# Fitting an antibody to a DUF7079 protein

How does an antibody hold a site that mixes oily side chains, acidic groups and loop backbone? Covering the oily parts releases water, but any polar group buried along the way needs a new partner. That is the problem posed by our target, a DUF7079 family protein from Chromobacterium, or possibly one domain of it.

The target: MENEDELKELCISLSDLFAASDIDYKQIAKKAAKYQISQVENTLFNLVGPILWRECYSTTPEVWGYSGDWLWSEIQNNLTEEKNSNAIKKAYFYIRSIFIKWTIRDEWNRLKDEIHACKSQASQGQ

The starting antibody Fv: VH: EVQLVESGGGLVQPGGSLRLSCAASGFSSIFSIYHWVRQAPGKGLEWVGWIKRFPGQANYADSVKGRFTISADTSKNTAYLQMNSLRAEDTAVYYCARGSSKSWPLPAEAYNFKYWGQGTLVTVSS VL: DIQMTQSPSSLSASVGDRVTITCRASQDISSFLAWYQQKPGKAPKLLIYSASTLQSGVPSRFSGSGSGTDFTLTISSLQPEDFATYYCQQYFSLPLTFGQGTKVEIK

Modelled complex:
């Protein structure tokens, strides 16, 4: 099983925290539970969040052009941009990450609770 | 389960004002989009506008732009429709509506209407 | 603005009939088309989204087809509870727009 394919699936699952609709925290947590919380947090706020946070401010329905493949491609492009950016841009990326964390703090805390519940249930069943 | 309940309809004179509320339950995403859709007696459906619960950005149909204001209370999971300078042609049942939860592509399903309230009647008459 | 035109405006049919309703968009909307059923005094109910995907809990006698500008809702064997008004809706771009409706009545 390729590490990249697993990371892509985790990114797609975590993208649901930015949905304009209901969030199925238990379903996200099932996929996230096999990772350390710190890995899930990093993936959410440094890979997925930067892409989807900007879409919250869109004024038109972008009803096409969003897919798992699109999200993954944008994540790869953004990582390249961050790697090649100067210190001023890196500071903006850091401030953006803080703002994203503040914005979805309740959703993230809810997801963490569900991940812990999934890990506890798996241990109890073993 | 998602449930939407409209309130605030009634009889009002032309030129008057009225505020409608849409209370949502069974849902907590701060990125949810609330739509208002109206239906004049014996007529078809007309989209009025939408609001993103966060950051509070709204968009309007041309027929109501400048007269109606959509707002949201991020702490209460409630959307509002403030209707000013009401005209006889604004007489309608007003529905709030929301798209379905989770699927790919990400934002598309925020713009079809799986969830509807029961509607509240607004009558603009002398 | 994208105009949605339904045909026919009304029709009369008997239980068991095959019913076909069409919806035409004034420009290409890909497959971003939904169908709704509305009974008197009730809110609309989503039947089909993405042109052809049946919403959960909707009977399999309902089906949708088409892409681009021409779309069809089909009821394969009309039941007594299917007498209602049907609307198409595009969600390709703002403003979101509906067809004018098709009333399906008892013959």
């Amino acid at each position: 099983m390729e590490n990249e394919d697993e990371l892509k699936e985790l990114c797609i699952s975590l993208s649901d925290l930015f949905a304009a609709s209901d969030i199925d925290y238990k379903q996200i947590a099932k996929k996230a539970a096999k990772y350390q919380i710190s890995q899930v947090e990093n993936t959410l706020f440094n890979l997925v969040g930067p892409i989807l946070w900007r879409e919250c401010y869109s004024t038109t329905p972008e009803v096409w052009g969003y897919s798992g493949d699109w999200l993954w491609s944008e994540i790869q492009n953004n990582l390249t941009e961050e790697k090649n950016s100067n210190a001023i841009k890196k500071a903006y990326f850091y401030i953006r990450s803080i703002f994203i964390k503040w914005t979805i703090r309740d959703e993230w805390n809810r997801l963490k609770d569900e991940i812990h519940a999934c890990k506890s249930q798996a241990s109890q069943g073993q | 389960e998602v449930q939407l309940v409209e309130s605030g309809g009634g009889l009002v004179q032309p030129g008057g004002s009225l505020r409608l509320s849409c209370a949502a339950s069974g849902f907590s995403s701060i990125f949810s989009i609330y739509h208002w859709v109206r239906q004049a007696p014996g007529k078809g459906l007309e989209w009025v506008g939408w609001i993103k619960r966060f950051p509070g950005q709204a968009n309007y149909a041309d027929s109501v732009k400048g007269r109606f204001t959509i707002s949201a209370d991020t702490s209460k999971n409630t959307a509002y429709l403030q209707m000013n300078s009401l005209r006889a042609e604004d007489t309608a049942v007003y529905y709030c509506a929301r798209g379905s939860s989770k699927s790919w592509p990400l934002p598309a399903e925020a713009y079809n209407f799986k969830y509807w309230g029961q509607g509240t009647l607004v009558t603009v008459s002398s | 603005d994208i105009q949605m035109t339904q045909s026919p405006s009304s029709l009369s049919a008997s239980v068991g009939d095959r019913v076909t309703i069409t919806c035409r968009a004034s420009q290409d909307i890909s497959s971003f088309l939904a169908w709704y059923q509305q009974k008197p005094g009730k809110a609309p109910k989503l039947l089909i989204y993405s042109a052809s995907t049946l919403q959960s809990g909707v009977p399999s006698r309902f089906s949708g087809s088409g892409s681009g500008t021409d779309f069809t809702l089909t009821i394969s064997s009309l039941q007594p509870e299917d007498f209602a008004t049907y609307y198409c809706q595009q969600y390709f771009s703002l403003p979101l727009t509906f067809g004018q409706g098709t009333k399906v009545e008892i013959k």

All structures and binding effects here are computed, not measured, and may be mistaken. Numbering runs sequentially along each chain. Antibody residues carry VH or VL, and unprefixed residues are the target's. Each variant is compared with its parent, the best design so far.

## CDR-L1 and the heavy-chain loops

We begin with VL Phe32 to Ala. The starting design has no reliable placement on the target, so the phenylalanine's contacts are unknown. With this substitution, the antibody likely ranks above the parent as a binder, and we keep it. The alanine makes no lasting contact. Removing the ring may let neighboring loops settle.

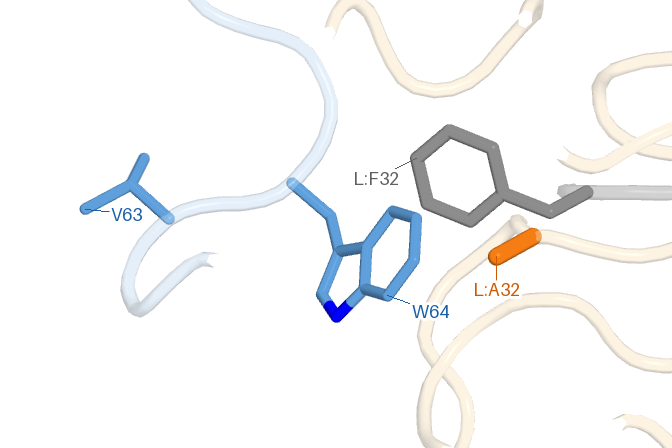
VL Phe32 to Ala near Val63 and Trp64, with the old side chain gray, the new one orange and target residues blue. These views use one predicted model apiece and draw its polar contacts as dashes; a bond that most other predictions lack is treated as absent in the text.

Next come VH Ser101 to Lys and VH Ala108 to Gly. The serine's backbone hydrogen-bonds to Ser21, while the alanine grazes Trp64 and Gly65. In silico, the pair should leave affinity about unchanged, so the parent stays. Lysine rests against Ala19 without forming a salt bridge, and glycine brushes Glu62 and Gly65, apparently an even trade.

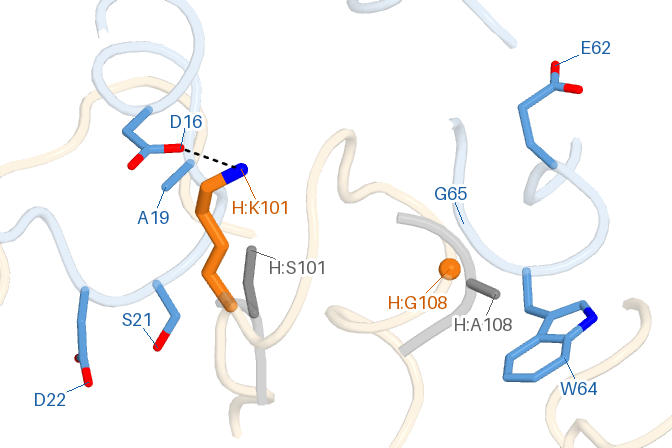
VH Ser101 to Lys and VH Ala108 to Gly, with Ala19, Ser21, Glu62 and Gly65.

Now take VH Phe27 to Leu with VH Ser32 to Phe. The original ring lies against Asp22, and the serine hydrogen-bonds to the Ala20 backbone. The predicted effect on binding is severely detrimental. The antibody loses its defined placement, and either substitution could be responsible.

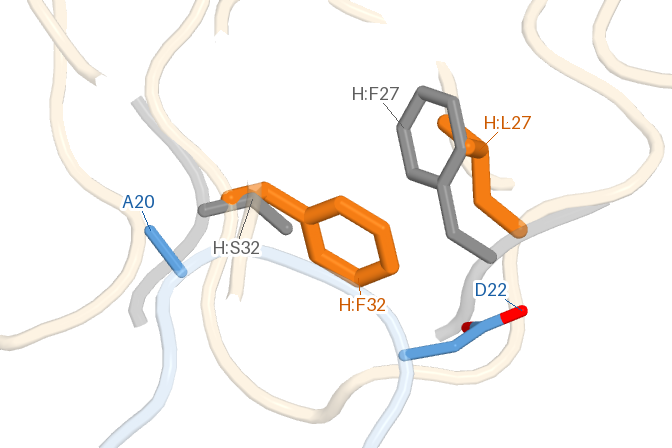
VH Phe27 to Leu and VH Ser32 to Phe, laid onto the earlier pose, with Ala20 and Asp22.

VH Phe27 to Met changes only the residue against Asp22. Set against the parent, this variant is a weaker predicted binder, again with uncertain placement. Neither methionine nor leucine has a ring, so perhaps the ring supports the shape of CDR-H1.

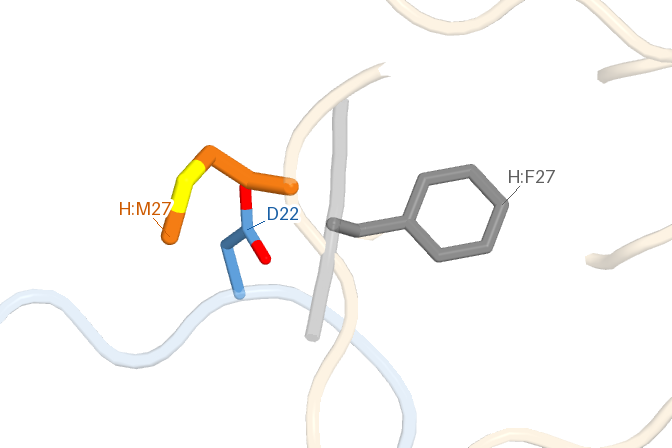
VH Phe27 to Met, laid onto the earlier pose, with Asp22.

## The tip of CDR-H3

Consider VH Trp104 to Thr with VL Leu94 to Thr. The tryptophan contacts Ser15, Leu52, Tyr66 and Trp70, while the leucine skims Thr59 and Thr60. With both substitutions, the antibody likely ranks alongside the parent, which we retain. VH Thr104 only brushes Ser15 and Asp16, and VL Thr94 stays peripheral. The contacts do not explain why losing so large a ring costs so little.

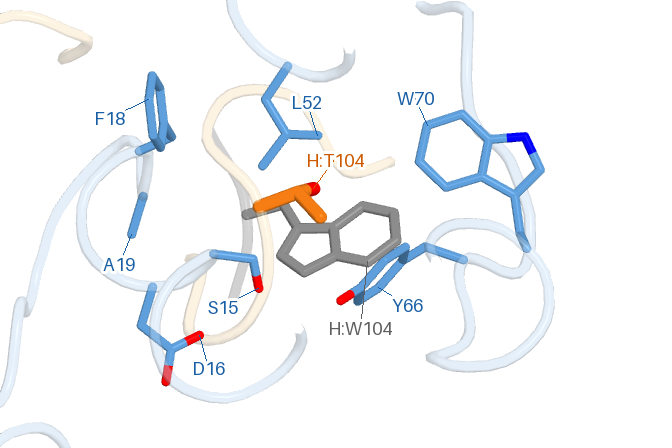
VH Trp104 to Thr, with Ser15, Leu52, Tyr66 and Trp70.

Further along are VH Pro105 to Leu and VH Leu106 to Asp. The proline touches Phe18 and Ala19, and the original leucine touches Tyr66. In silico, this pair should greatly raise affinity, and it becomes the parent. VH Leu105 nestles among Ile12, Tyr66, Ser67 and Leu71 and forms a backbone hydrogen bond with Tyr66, while VH Asp106 has no stable partner. VH Ser29 and VH Ile33 gain backbone bonds to Ser21 and Ala20, although some contacts elsewhere disappear. Leucine offers both an oily side chain and the backbone NH that proline lacks, but this variant cannot apportion the credit.

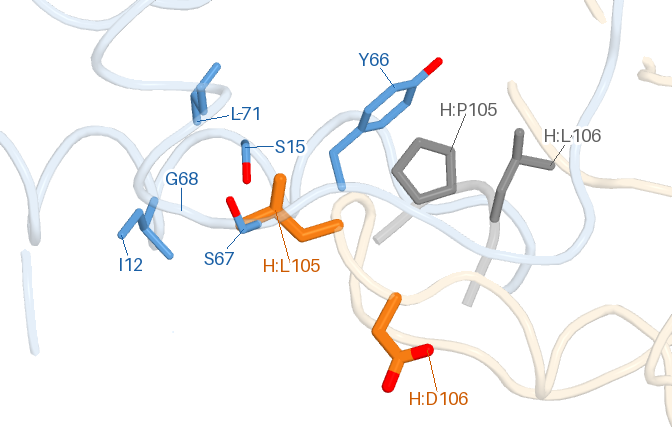
VH Pro105 to Leu and VH Leu106 to Asp, the old binder laid onto the new pose, with Ile12, Tyr66 and Leu71.

## CDR-H1 and the target loop around Ala20

VH Phe31 to Leu replaces a ring seated against Phe18 and Ile104. The modelled effect on binding is detrimental. Leucine keeps Phe18 but exchanges Ile104 for Cys56, and amid other shifts VH Arg98 loses its salt bridge to Asp22. The smaller side chain probably fits this hydrophobic patch less well.

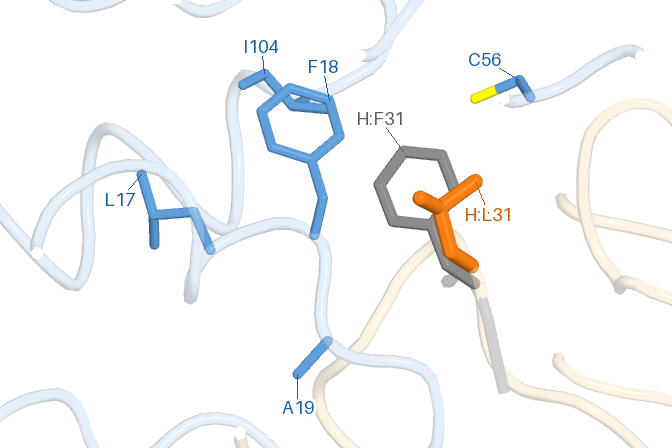
VH Phe31 to Leu, with Phe18, Cys56 and Ile104.

We revisit that ring with VH Phe31 to Tyr, together with VH Ile33 to Leu. The isoleucine leans on Ala20 and shares a backbone hydrogen bond with it. This variant is predicted to be a far weaker binder than the parent, with no dependable placement. A buried hydroxyl or the altered branching could be the cause.

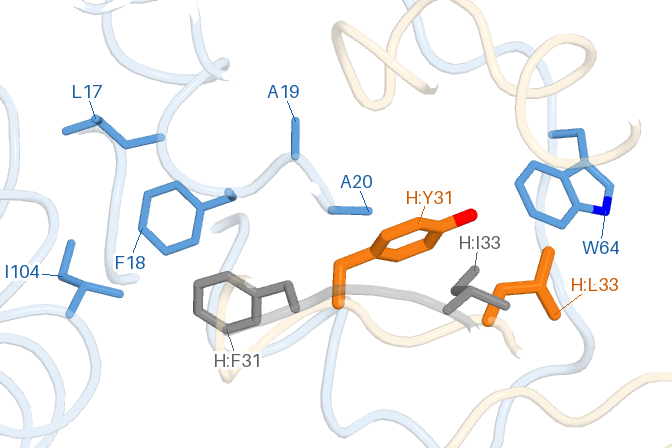
VH Phe31 to Tyr and VH Ile33 to Leu, with Phe18, Ala20 and Ile104.

Then come VH Ser29 to Leu and VH Ser103 to Asn. The first serine hydrogen-bonds to the backbone of Ala19 and Ser21 and touches Ile23; the second grazes Asp16 and Ala19. With these substitutions, the antibody likely ranks far below the parent. Its position becomes uncertain. Leucine cannot replace a hydroxyl's hydrogen bond, though the asparagine may also contribute.

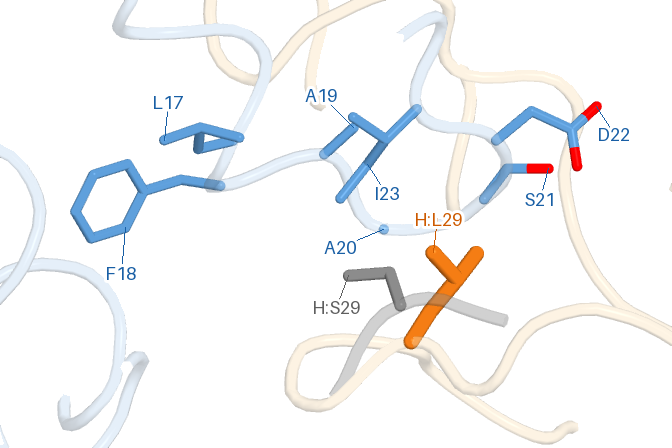
VH Ser29 to Leu, with Ala19, Ser21 and Ile23.

VH Ser32 to Phe now appears alone, replacing a serine that in this parent hydrogen-bonds to the Ser21 backbone. In silico, it should sharply lower affinity. No trustworthy arrangement emerges. The ring removes a hydroxyl and probably crowds the loop, which may also explain the earlier paired result.

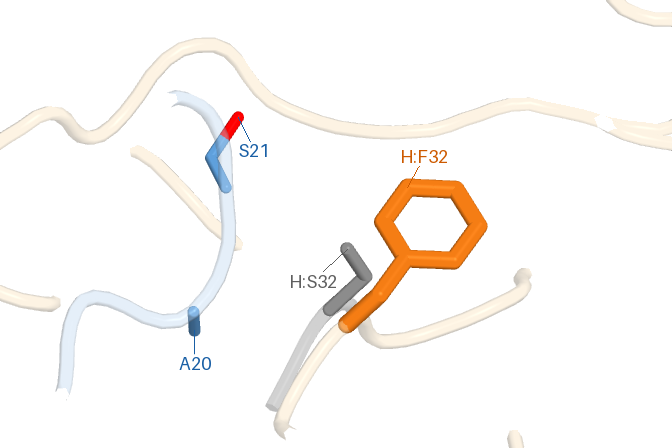
VH Ser32 to Phe, with Ala20 and Ser21.

## CDR-H3 and the target loop around Tyr66

Here we pair VH Ile33 to Tyr, at the Ala20 contact, with VH Pro107 to Asn, where proline rests on Trp64 and Gly65. The computed effect on binding is detrimental. Tyrosine preserves the Ala20 contacts, and asparagine touches Tyr66 and bonds to the Glu62 backbone. However, VH Leu105 loses its Tyr66 hydrogen bond and VH Arg98 its salt bridge. Proline's rigidity may matter, though the tyrosine cannot be cleared.

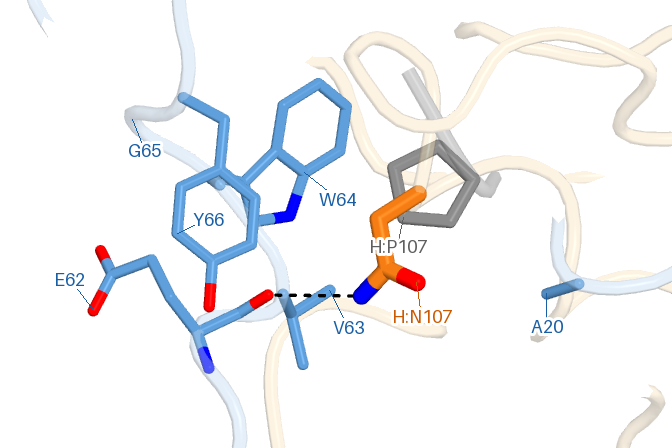
VH Pro107 to Asn, with Glu62, Trp64, Gly65 and Tyr66.

VH Leu105 to Ser alters the side chain lying among Ile12, Tyr66, Ser67 and Leu71. Against the parent, this variant is a much weaker binder in the model. Serine keeps the backbone bond to Tyr66 but loses the packing. That bond alone seems insufficient, suggesting that leucine's hydrophobic reach contributed much of the earlier gain.

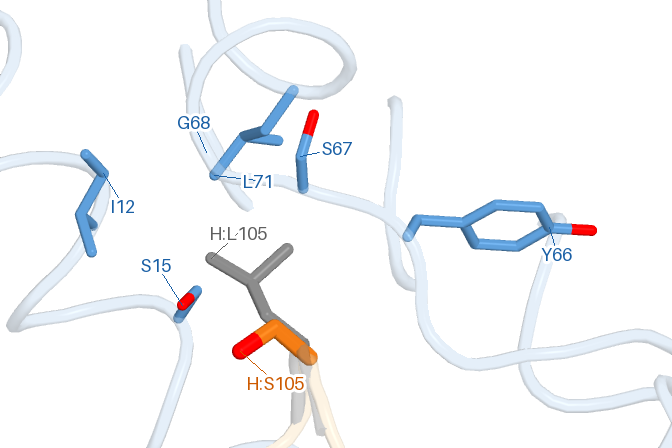
VH Leu105 to Ser, with Ile12, Tyr66, Ser67 and Leu71.

## CDR-H2 and the helix around Cys56

VH Phe54 to Trp enlarges a ring that contacts Trp53, Cys56 and Thr103. With tryptophan, the antibody likely ranks below the parent. The new ring keeps those partners and adds Tyr57, but VH Ser29 loses its backbone bond to Ser21. The extra bulk may nudge the antibody out of position.

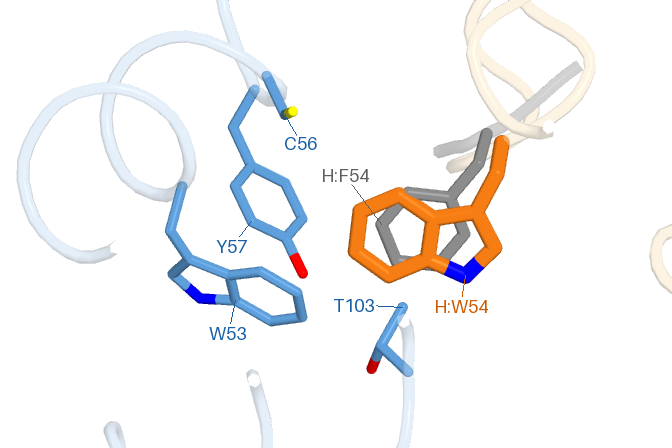
VH Phe54 to Trp, with Trp53, Cys56, Tyr57 and Thr103.

Next door, VH Pro55 to Met replaces a residue tucked against Cys56 and Tyr57. In silico, this should lower affinity substantially. Methionine retains only Tyr57, and the same VH Ser29 bond disappears, despite new contacts with Asp22 and Glu107. Proline probably supplies both a compact fit and a firm turn.

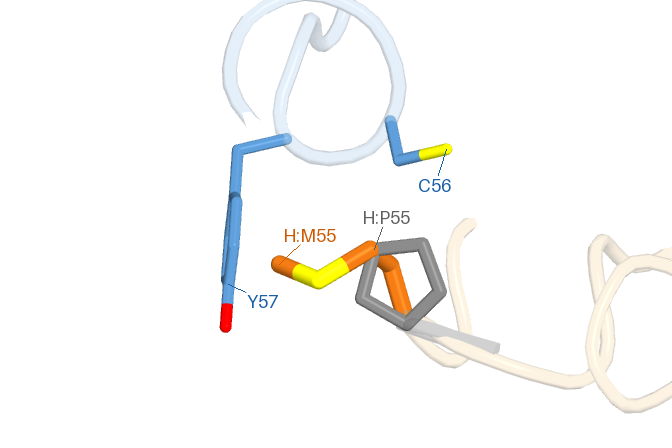
VH Pro55 to Met, with Cys56 and Tyr57.

## The margins of the interface

Take VH Tyr115 to Arg with VL Phe92 to Ile. The tyrosine grazes Asp22, while the phenylalanine lies against Trp64 and hydrogen-bonds to it through its own backbone. The expected effect on binding is detrimental. Arginine forms a salt bridge with Asp22, but isoleucine only skims Val63 and Trp64, and VH Ser29 and VH Ser101 lose backbone bonds to Ser21. The new charge pair apparently cannot offset these losses.

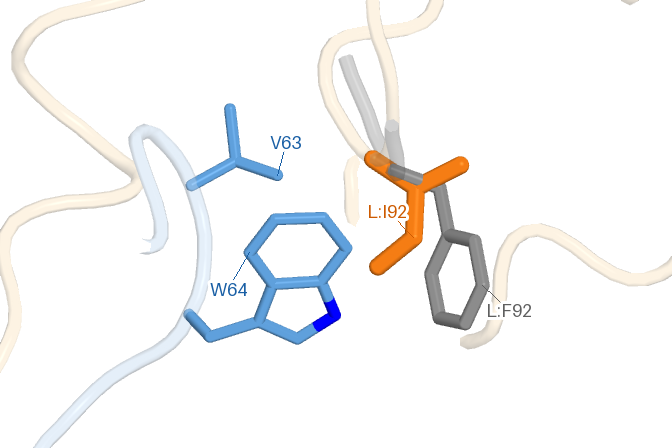
VL Phe92 to Ile, with Val63 and Trp64.

VH Tyr34 to Phe removes a hydroxyl from a residue with no persistent target contact. This variant is predicted to be a stronger binder than the parent, and we keep it. Phenylalanine also stays clear of the target, while VH Arg98 now rests against Ser21. Any benefit is presumably indirect, perhaps through packing within the antibody.

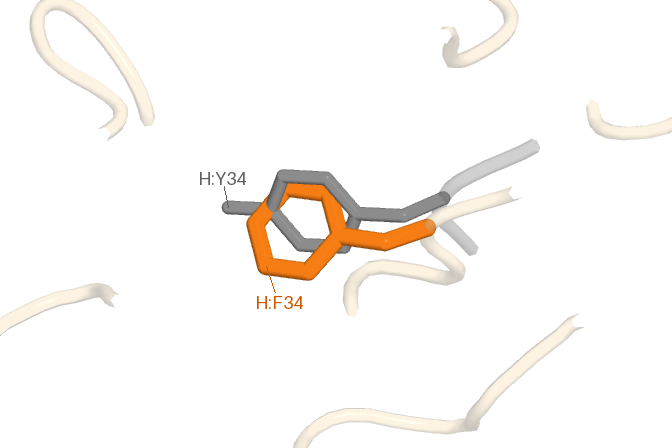
VH Tyr34 to Phe, with no target residue close enough to draw.

## What this target wants

The best design carries VL Phe32 to Ala, VH Pro105 to Leu, VH Leu106 to Asp and VH Tyr34 to Phe. It has a confidently modelled interface and is predicted to bind far better than the start.

Its sequence: VH: EVQLVESGGGLVQPGGSLRLSCAASGFSSIFSIFHWVRQAPGKGLEWVGWIKRFPGQANYADSVKGRFTISADTSKNTAYLQMNSLRAEDTAVYYCARGSSKSWLDPAEAYNFKYWGQGTLVTVSS VL: DIQMTQSPSSLSASVGDRVTITCRASQDISSALAWYQQKPGKAPKLLIYSASTLQSGVPSRFSGSGSGTDFTLTISSLQPEDFATYYCQQYFSLPLTFGQGTKVEIK

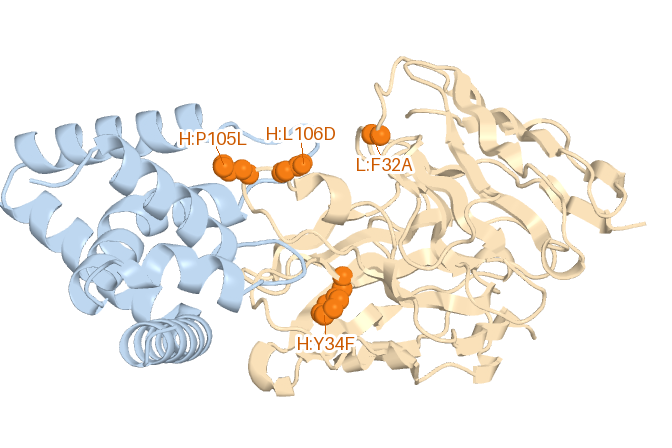
The final complex, with the target pale blue, the binder pale orange and side chains changed from the start as orange spheres.

The predictions favor well-fitted hydrophobic side chains: VH Leu105 against Ile12, Tyr66 and Leu71, VH Phe31 against Phe18 and Ile104, and VH Phe54 and VH Pro55 around Cys56. VH Trp104 also lies extensively against the target, though an earlier parent tolerates its loss in a paired substitution.

Along Ala19 to Asp22, they favor hydrogen bonding to the target loop, with small serines at VH 29 and VH 32, backbone bonds from VH Ile33 and VH Ser101, and a salt bridge from VH Arg98. Away from steady contact, they prefer VL Ala32 and VH Phe34.

The predictions argue against crowding VH 32 or VH 54, removing the rings at VH 27, VH 31 or VH 55, and putting a small polar residue at VH 105. They also discourage adding a contact at the expense of existing backbone hydrogen bonds.